The target is a GatB/YqeY domain-containing protein from a Syntrophomonadaceae bacterium.

Target sequence: MSLADRLLEDMKKAMKDREVSKIRLATIRMIRAAQKEAEIDKRDGLTDDEILAILNRELKKRRDVVGDYERANRTEDVIRLQQEISVIQEYLPEQLEESELRAIIEKTIEELQATGPGDIGRVMKQLMPGLKGRADGKLVKQIVDQVLQ

Starting minibinder sequence: SKEEEQEIRKLLLLAFATIQKKPRKGQKIDEELFEKLERAIYLAKKILKEPDKDEKEVRSVKENLKKAVEAFKNS

Computed backbone of the complex, before any changes:
Amino acid sequence: MSLADRLLEDMKKAMKDREVSKIRLATIRMIRAAQKEAEIDKRDGLTDDEILAILNRELKKRRDVVGDYERANRTEDVIRLQQEISVIQEYLPEQLEESELRAIIEKTIEELQATGPGDIGRVMKQLMPGLKGRADGKLVKQIVDQVLQ
Amino acid sequence: SKEEEQEIRKLLLLAFATIQKKPRKGQKIDEELFEKLERAIYLAKKILKEPDKDEKEVRSVKENLKKAVEAFKNS
């Protein structure tokens, strides 16, 4: 079953209990709206990889601001954002813990014999296909920078 | 009480953290436990917004949420 099919099926299920599934339904509808907008110029719809890119973009938006709401004591907004993040994450691969991510990065750097900041691009190019949807790209780069310092 | 409501908020954040970290290998999660958790989350958010909360109901909602989180985490 494609990600597009899962999103549609899950939206239909959420509509059956709109009160309980309010945030879930709203989040899936937002994802599908972004999917439909991106499909305007596409003959066969989006691939799973293209939908994953949408999911990662929407996840990053929420992760970037949740700290600001925490500092502002906007507790209800924090709860809503974390719930939306959880919905988006249902469709992404299992997220890597920082220690697991660091181990992968260190192994890749060793395999590429990367030694300094001039190698960052080469390291990131090798890492990112396997990490797509499993880790925050900003965190990945931070760890690569730390290891290659 | 204010203390019970604070515990519910902590449990809500724990629930979301658990969902975000749960392995999806094989794409099999326990759908029944997940549905129970979603309902517990909904009831918890609803009770926090009610103006004249029944303290017995607040404690019941809290315990229901706690059980649902633990069951989902351990599944």

All structures and binding outcomes here are computed predictions, with no experimental measurement behind them.

## Trial 1: P23L, D52E

The P23L/D52E variant is predicted to bind far less tightly than the starting design, which stays the reference, meaning the best design so far. Binder Pro23, in helix 1, rests against target Glu94, while binder Asp52 sits in a loop with no steady target contact. The variant cannot be placed reliably on the target, so neither mutation can be singled out.

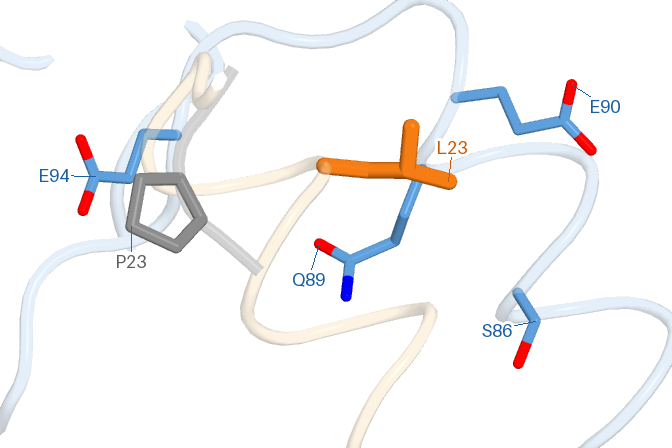
P23L laid onto the reference pose, with the old side chain gray, the new one orange, and target Ser86, Gln89, Glu90 and Glu94 blue. The close-ups each come from a single predicted structure, whose polar contacts are dashed; only those that persist from model to model count as bonds in the text.

## Trial 2: E38M, K45I

E38M/K45I versus the reference: predicted binding is far weaker, and the pair is dropped. In binder helix 2, Glu38 forms a salt bridge with target Arg24, and Lys45 hydrogen-bonds to target Gln83. The hydrophobic replacements can supply neither interaction, which may be why no dependable binding mode emerges.

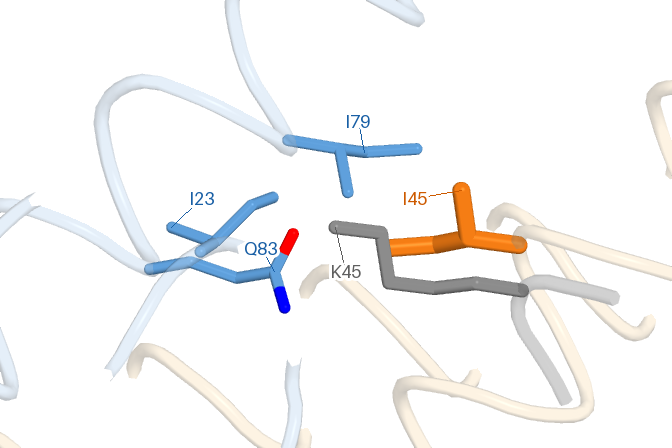
K45I beside target Ile23, Ile79 and Gln83.

## Trial 3: K45L, E63Q

With K45L and E63Q in place, the binder is predicted to hold the target more loosely, so the reference stands. Binder Leu45 gives up the hydrogen bond to target Gln83 and only grazes that residue and Ile79. Binder position 63, in helix 3, has no steady contact before or after, making the lost bond the likelier cause.

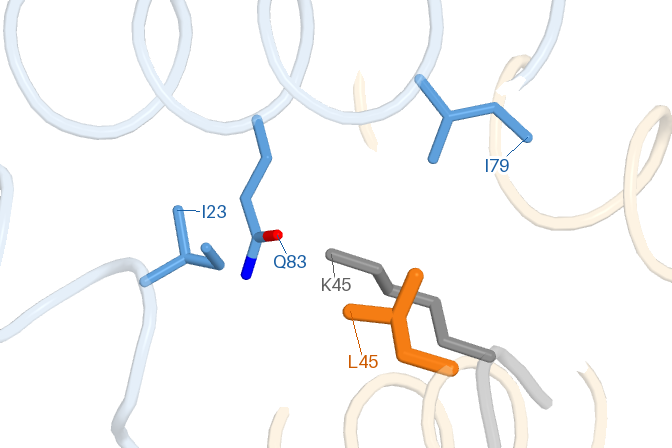
K45L with target Ile23, Ile79 and Gln83.

## Trial 4: K21G, P23A

The modelled K21G/P23A complex is much weaker than the reference, and neither mutation is kept. In binder helix 1, Lys21 has no regular partner on the target, whereas Pro23 touches target Glu94. The variant's placement is too uncertain to show which change matters.

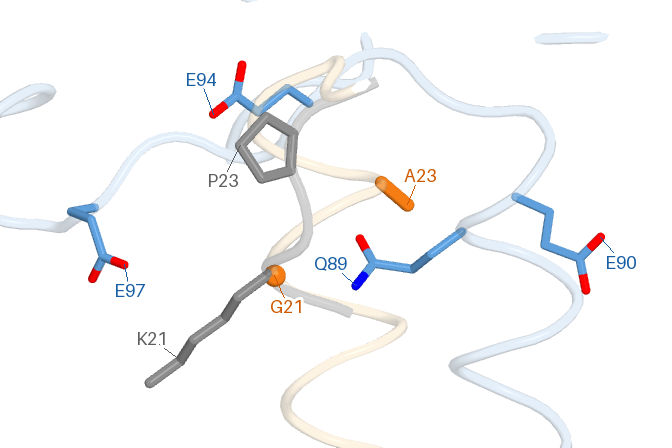
P23A and K21G laid onto the reference pose near target Gln89, Glu90, Glu94 and Glu97.

## Trial 5: Q20R, F34Y, K45R

Against the reference, Q20R/F34Y/K45R has far weaker computed binding and is discarded. Gln20, in binder helix 1, hydrogen-bonds to target Ser86 and to both the backbone and side chain of Gln82, while touching Ile85 and Gln89. Arg20 retains only the Gln89 contact.

Binder Tyr34 gains hydrogen bonds to target Arg24 and Glu90, and binder Arg45 still bonds to target Gln83 while adding contact with Ile23 and Ile79. Losing the glutamine network plausibly outweighs these gains, though binder Arg24 also comes close to the like charge of target Lys13.

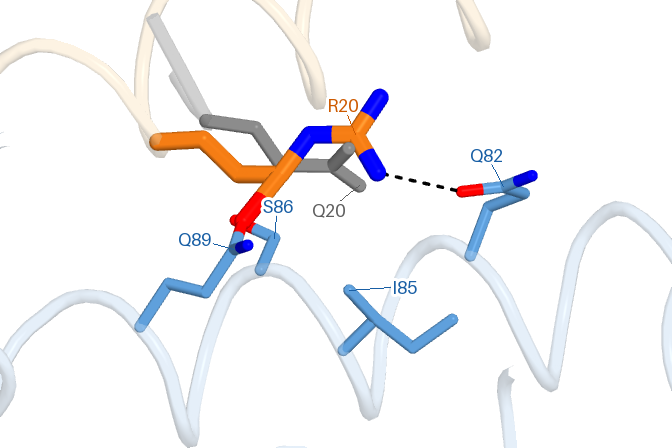
Q20R among target Gln82, Ile85, Ser86 and Gln89.

## Trial 6: E38D, Y42L

Once E38D and Y42L are made, predicted binding is far looser, with no reliable pose, and the reference stays. Aspartate keeps the charge of binder Glu38 but may fall short of target Arg24. Binder Tyr42, also in helix 2, lies against target Glu19 and Val20 and hydrogen-bonds to the former. Leucine lacks both its ring and its hydroxyl, so either mutation could contribute.

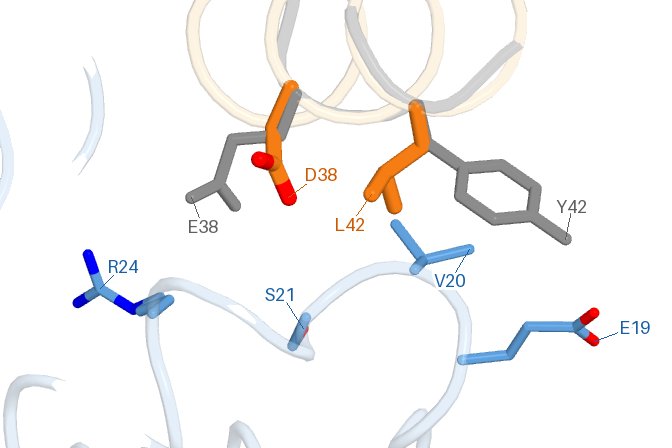
E38D and Y42L laid onto the reference pose by target Glu19, Val20, Ser21 and Arg24.

## Trial 7: I19N, Y42H

The I19N/Y42H complex is predicted to be far less tight than the reference and is set aside. Binder Ile19, which contacts target Ser86 from helix 1, becomes polar, and the ring facing target Glu19 and Val20 shrinks. Poorer packing is possible at both sites, but there is no trustworthy pose to confirm it.

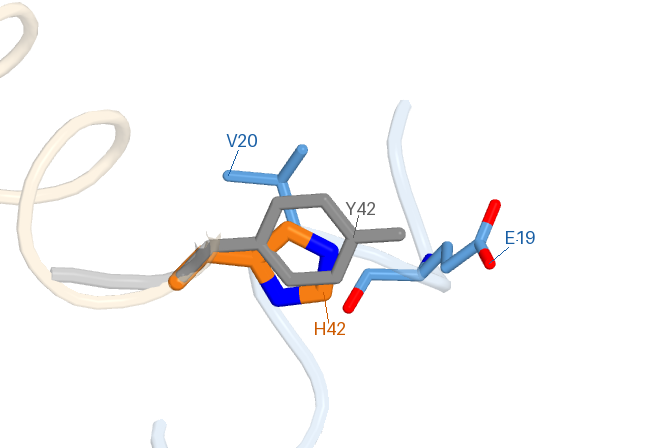
Y42H laid onto the reference pose next to target Glu19 and Val20.

## Trial 8: F72L, K73A

F72L/K73A versus the reference: the variant is predicted to bind tighter and becomes the new reference. Both positions lie in binder helix 3, without steady target contact before or after. Elsewhere, binder Glu38 gains contact with target Val20, and binder Arg39 gains a salt bridge to target Asp17. An indirect adjustment of helix 2 may be responsible, but the contacts do not reveal how, or through which mutation.

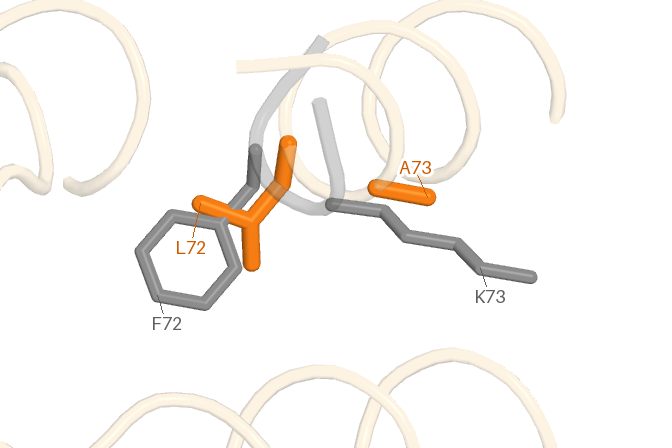
F72L and K73A, with no target residue close enough to draw.

## Trial 9: K21G, F34H

With K21G and F34H in place, the binder is predicted to hold the target more tightly, and both carry forward. Binder Phe34, in helix 2, only brushes target Arg24 and Glu90, and neither His34 nor Gly21 makes a steady contact. Binder Arg24 gains contact with target Arg24 but loses a salt bridge to target Glu90, which hardly explains the improvement. K21G, also present in trial 4, is evidently tolerable in this setting.

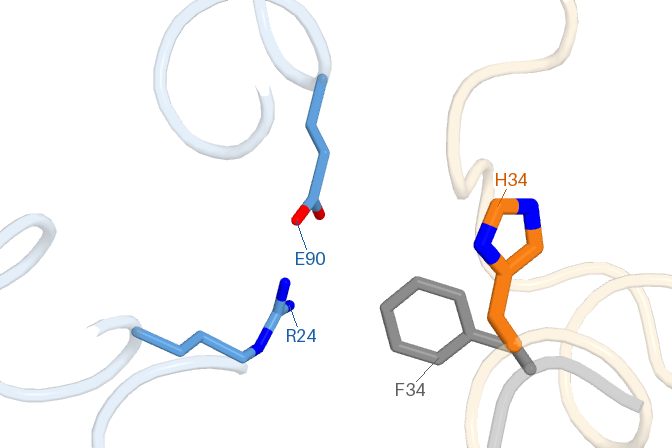
F34H near target Arg24 and Glu90.

## Trial 10: F16L, Y42M

The computed F16L/Y42M complex is far weaker than the new reference and is rejected. Leu16, in binder helix 1, still meets target Ile79, Gln82 and Gln83, but the backbone hydrogen bond from Phe16 to target Ser86 is gone. Binder Met42 still touches target Glu19 and Val20, while binder Glu38 loses its contacts with target Val20 and Ser21, including a hydrogen bond to the serine. The aromatic rings may seat the helices better than their replacements do.

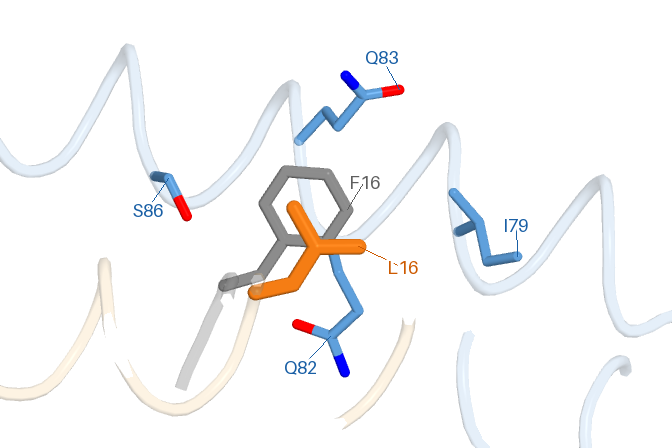
F16L against target Ile79, Gln82, Gln83 and Ser86.

## Trial 11: Q20E, R39K

Compared with the reference, Q20E/R39K binds far more weakly in the prediction, finds no clear pose and is dropped. Glutamate resembles binder Gln20 in shape but lacks its hydrogen-bond donor, probably upsetting the network with target Gln82 and Ser86. Lysine keeps the charge of binder Arg39, yet may not reproduce its salt bridge to target Asp17 or its contact with Val20.

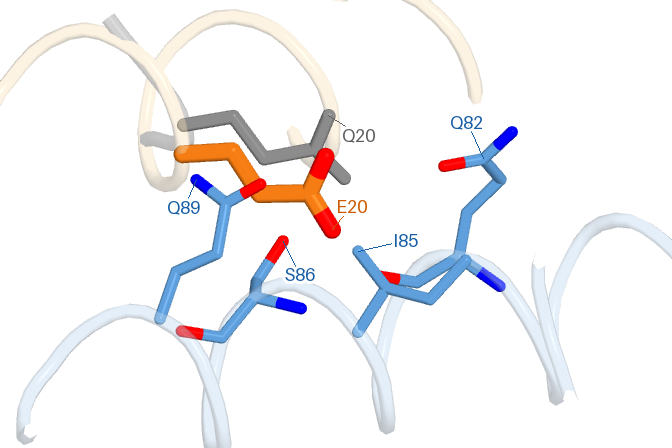
Q20E laid onto the reference pose among target Gln82, Ile85, Ser86 and Gln89.

## Trial 12: P23K, Y42T

Once P23K and Y42T are introduced, expected binding is much looser, so the reference is unchanged. Binder Pro23 only skims target Gln89 and Glu90, whereas binder Tyr42 covers target Glu19 and Val20. Threonine may be too short for that patch, although the variant's position is unresolved and the lysine could also matter.

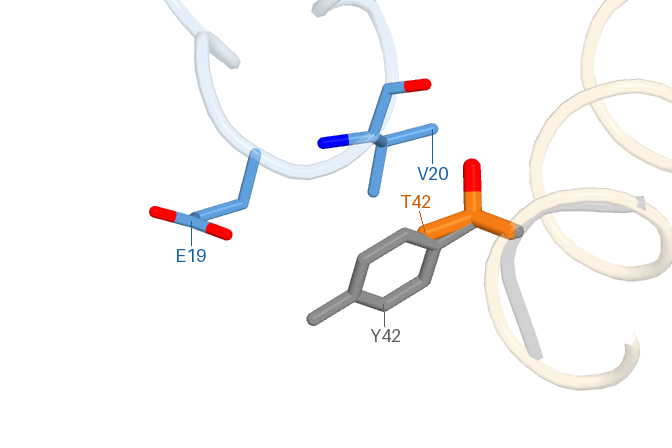
Y42T laid onto the reference pose beside target Glu19 and Val20.

## Trial 13: L12I, I19L, E38Q

The L12I/I19L/E38Q variant is predicted to bind far less tightly than the reference and is not kept. Binder Leu12 and Ile19 touch target Ile79 and Ser86 respectively, and binder Glu38 hydrogen-bonds to target Ser21. The mutations only move two branch points and remove a charge, yet no convincing pose remains. Exact shape, charge or both may count here.

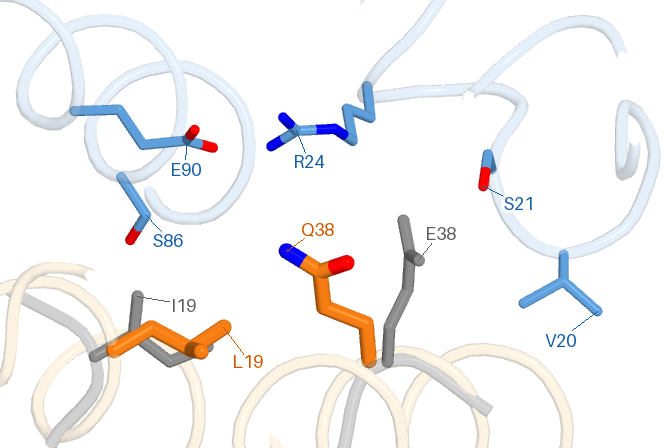
E38Q and I19L laid onto the reference pose with target Val20, Ser21, Arg24, Ser86 and Glu90.

## Trial 14: R24H, E38Y, Y42L

R24H/E38Y/Y42L versus the reference: modelled binding is far weaker, and all three are discarded. Binder Arg24 contacts target Arg24 and Glu90, while binder Glu38 and Tyr42 together cover target Glu19 through Ser21. With the variant's placement uncertain, the cause stays open, but a tyrosine at binder position 38 does not rescue this combination.

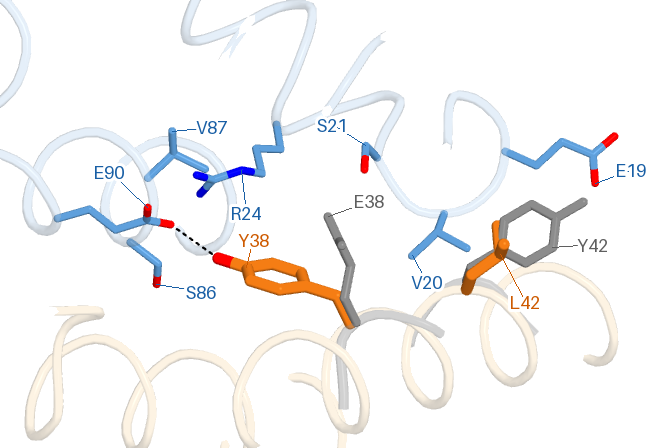
E38Y and Y42L with target residues including Glu19, Val20, Ser21 and Arg24.

## Trial 15: F16Y, K45L

With F16Y and K45L, the binder is predicted to hold the target far more loosely, and the reference stands. Binder Tyr16 keeps the packing against target Ile79, Gln82 and Gln83 and adds a hydrogen bond to Gln83, but loses the backbone bond to Ser86. Binder Leu45 again forfeits the lysine's bond to target Gln83. The echo of trial 3 casts suspicion on K45L without clearing F16Y.

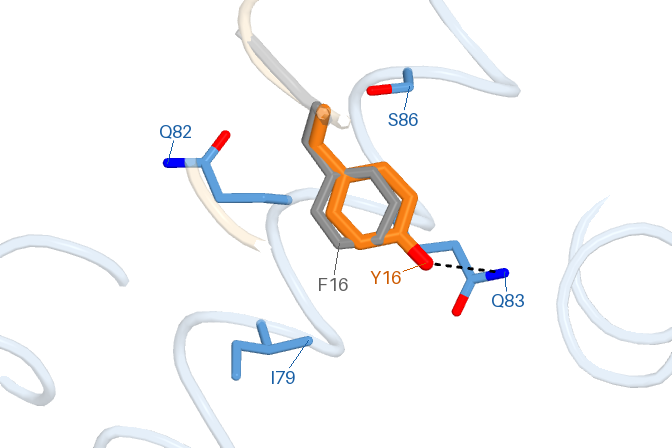
F16Y against target Ile79, Gln82, Gln83 and Ser86.

## Trial 16: L13F, Y42Q

The predicted L13F/Y42Q complex is much weaker than the reference, and the pair is dropped. Leu13, in binder helix 1, sits against target Val78 and Ile79, where phenylalanine may be too bulky. Binder Gln42 offers no ring to target Glu19 and Val20. Both explanations are tentative because the variant has no well-defined pose.

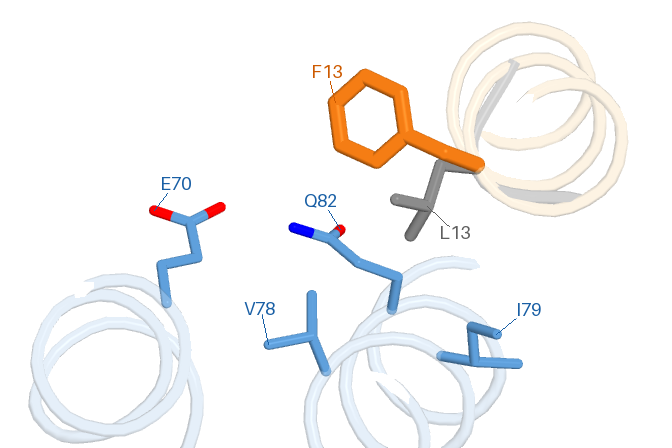
L13F laid onto the reference pose near target Glu70, Val78, Ile79 and Gln82.

## Trial 17: P23L, E31P, K66E

Against the reference, P23L/E31P/K66E is predicted to bind tighter, and it becomes the reference. Binder Leu23 packs against target Gln89 and Glu90, which proline scarcely reaches. Binder positions 31, in helix 2, and 66, in helix 3, have no steady contact before or after.

Binder Arg24 leaves the like charge of target Arg24 and forms a backbone-to-backbone hydrogen bond with target Gln95. Binder Leu13 gains contact with target Gln82, while target Ser86 loses its interactions with binder Phe16 and Ile19. Leu23 plausibly helps, but it also appears in the far weaker variant of trial 1, so the surrounding sequence matters.

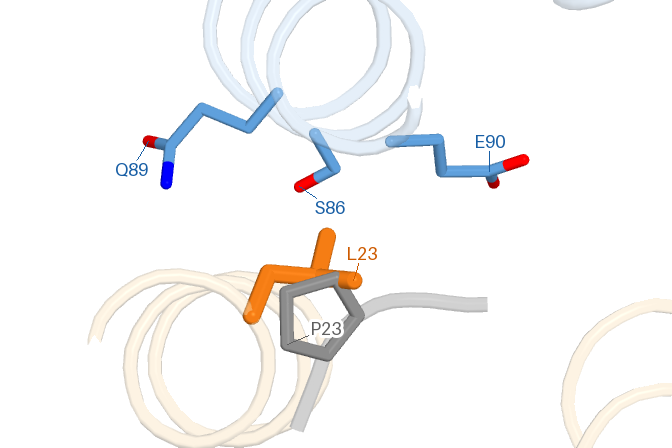
P23L beside target Ser86, Gln89 and Glu90.

## Trial 18: L13A, Y42F

Once L13A and Y42F are made, computed binding is far looser, with no credible pose, and neither is retained. Alanine probably loses much of the packing of binder Leu13 against target Val78, Ile79 and Gln82. Binder Phe42 keeps the ring used against target Glu19 and Val20 and looks the milder change, though its effect is not isolated.

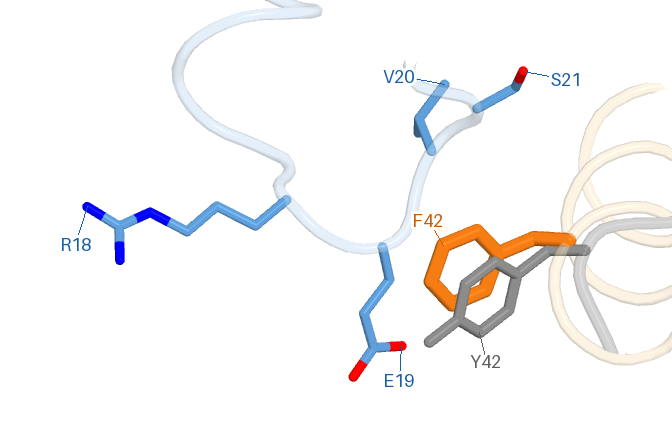
Y42F with target Arg18, Glu19, Val20 and Ser21.

## Trial 19: Q20L, R24K

The Q20L/R24K complex is predicted to be far less tight than the reference, which stays. A leucine side chain cannot make the hydrogen bonds of binder Gln20 to target Gln82 and Ser86. Lysine could in principle preserve binder Arg24's backbone bond to target Gln95 and salt bridge to Glu97. That makes Q20L the stronger suspect, though no reliable pose is available to check.

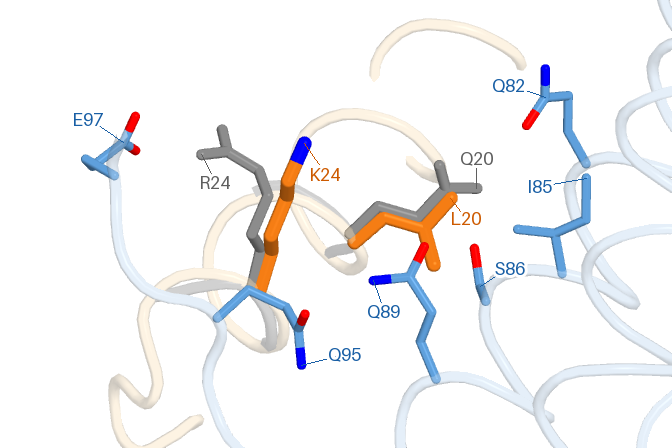
Q20L and R24K laid onto the reference pose with target Gln82, Ile85, Ser86, Gln89, Gln95 and Glu97.

## The best design and what the target favors

The best design comes from trial 17 and carries K21G, P23L, E31P, F34H, K66E, F72L and K73A. It is predicted to bind far more tightly than the starting design, with a confidently modelled interface.

Final sequence: SKEEEQEIRKLLLLAFATIQGKLRKGQKIDPELHEKLERAIYLAKKILKEPDKDEKEVRSVKENLEKAVEALANS

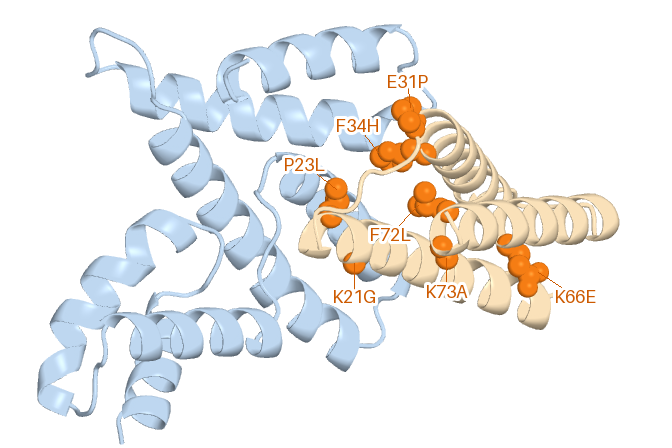
The final complex, with the target pale blue, the binder pale orange and side chains that differ from the start as orange spheres.

Along binder helix 1, the predictions favor a hydrophobic cluster of Leu12, Leu13 and Phe16 around target Ile79, flanked by binder Arg9 pairing with target Glu76. Binder position 20 favors glutamine, whose neutral amide can both donate and accept hydrogen bonds at target Gln82 and Ser86. In the final sequence, binder Leu23 suits target Gln89 and Glu90, and binder Arg24 reaches target Gln95 and Glu97.

Along helix 2, they favor acidic Glu38 opposite target Arg24, basic Arg39 opposite target Asp17, aromatic Tyr42 over target Glu19 and Val20, and a long hydrogen-bond donor, Lys45, for target Gln83.

The predictions argue against a hydrophobic residue at binder position 45 and against replacing Leu13, Phe16, Gln20, Glu38 or Tyr42, even conservatively. These mutations always come in combinations, so their individual costs are inferred. Every predicted gain leaves those residues intact and changes positions at the rim of the interface or away from it.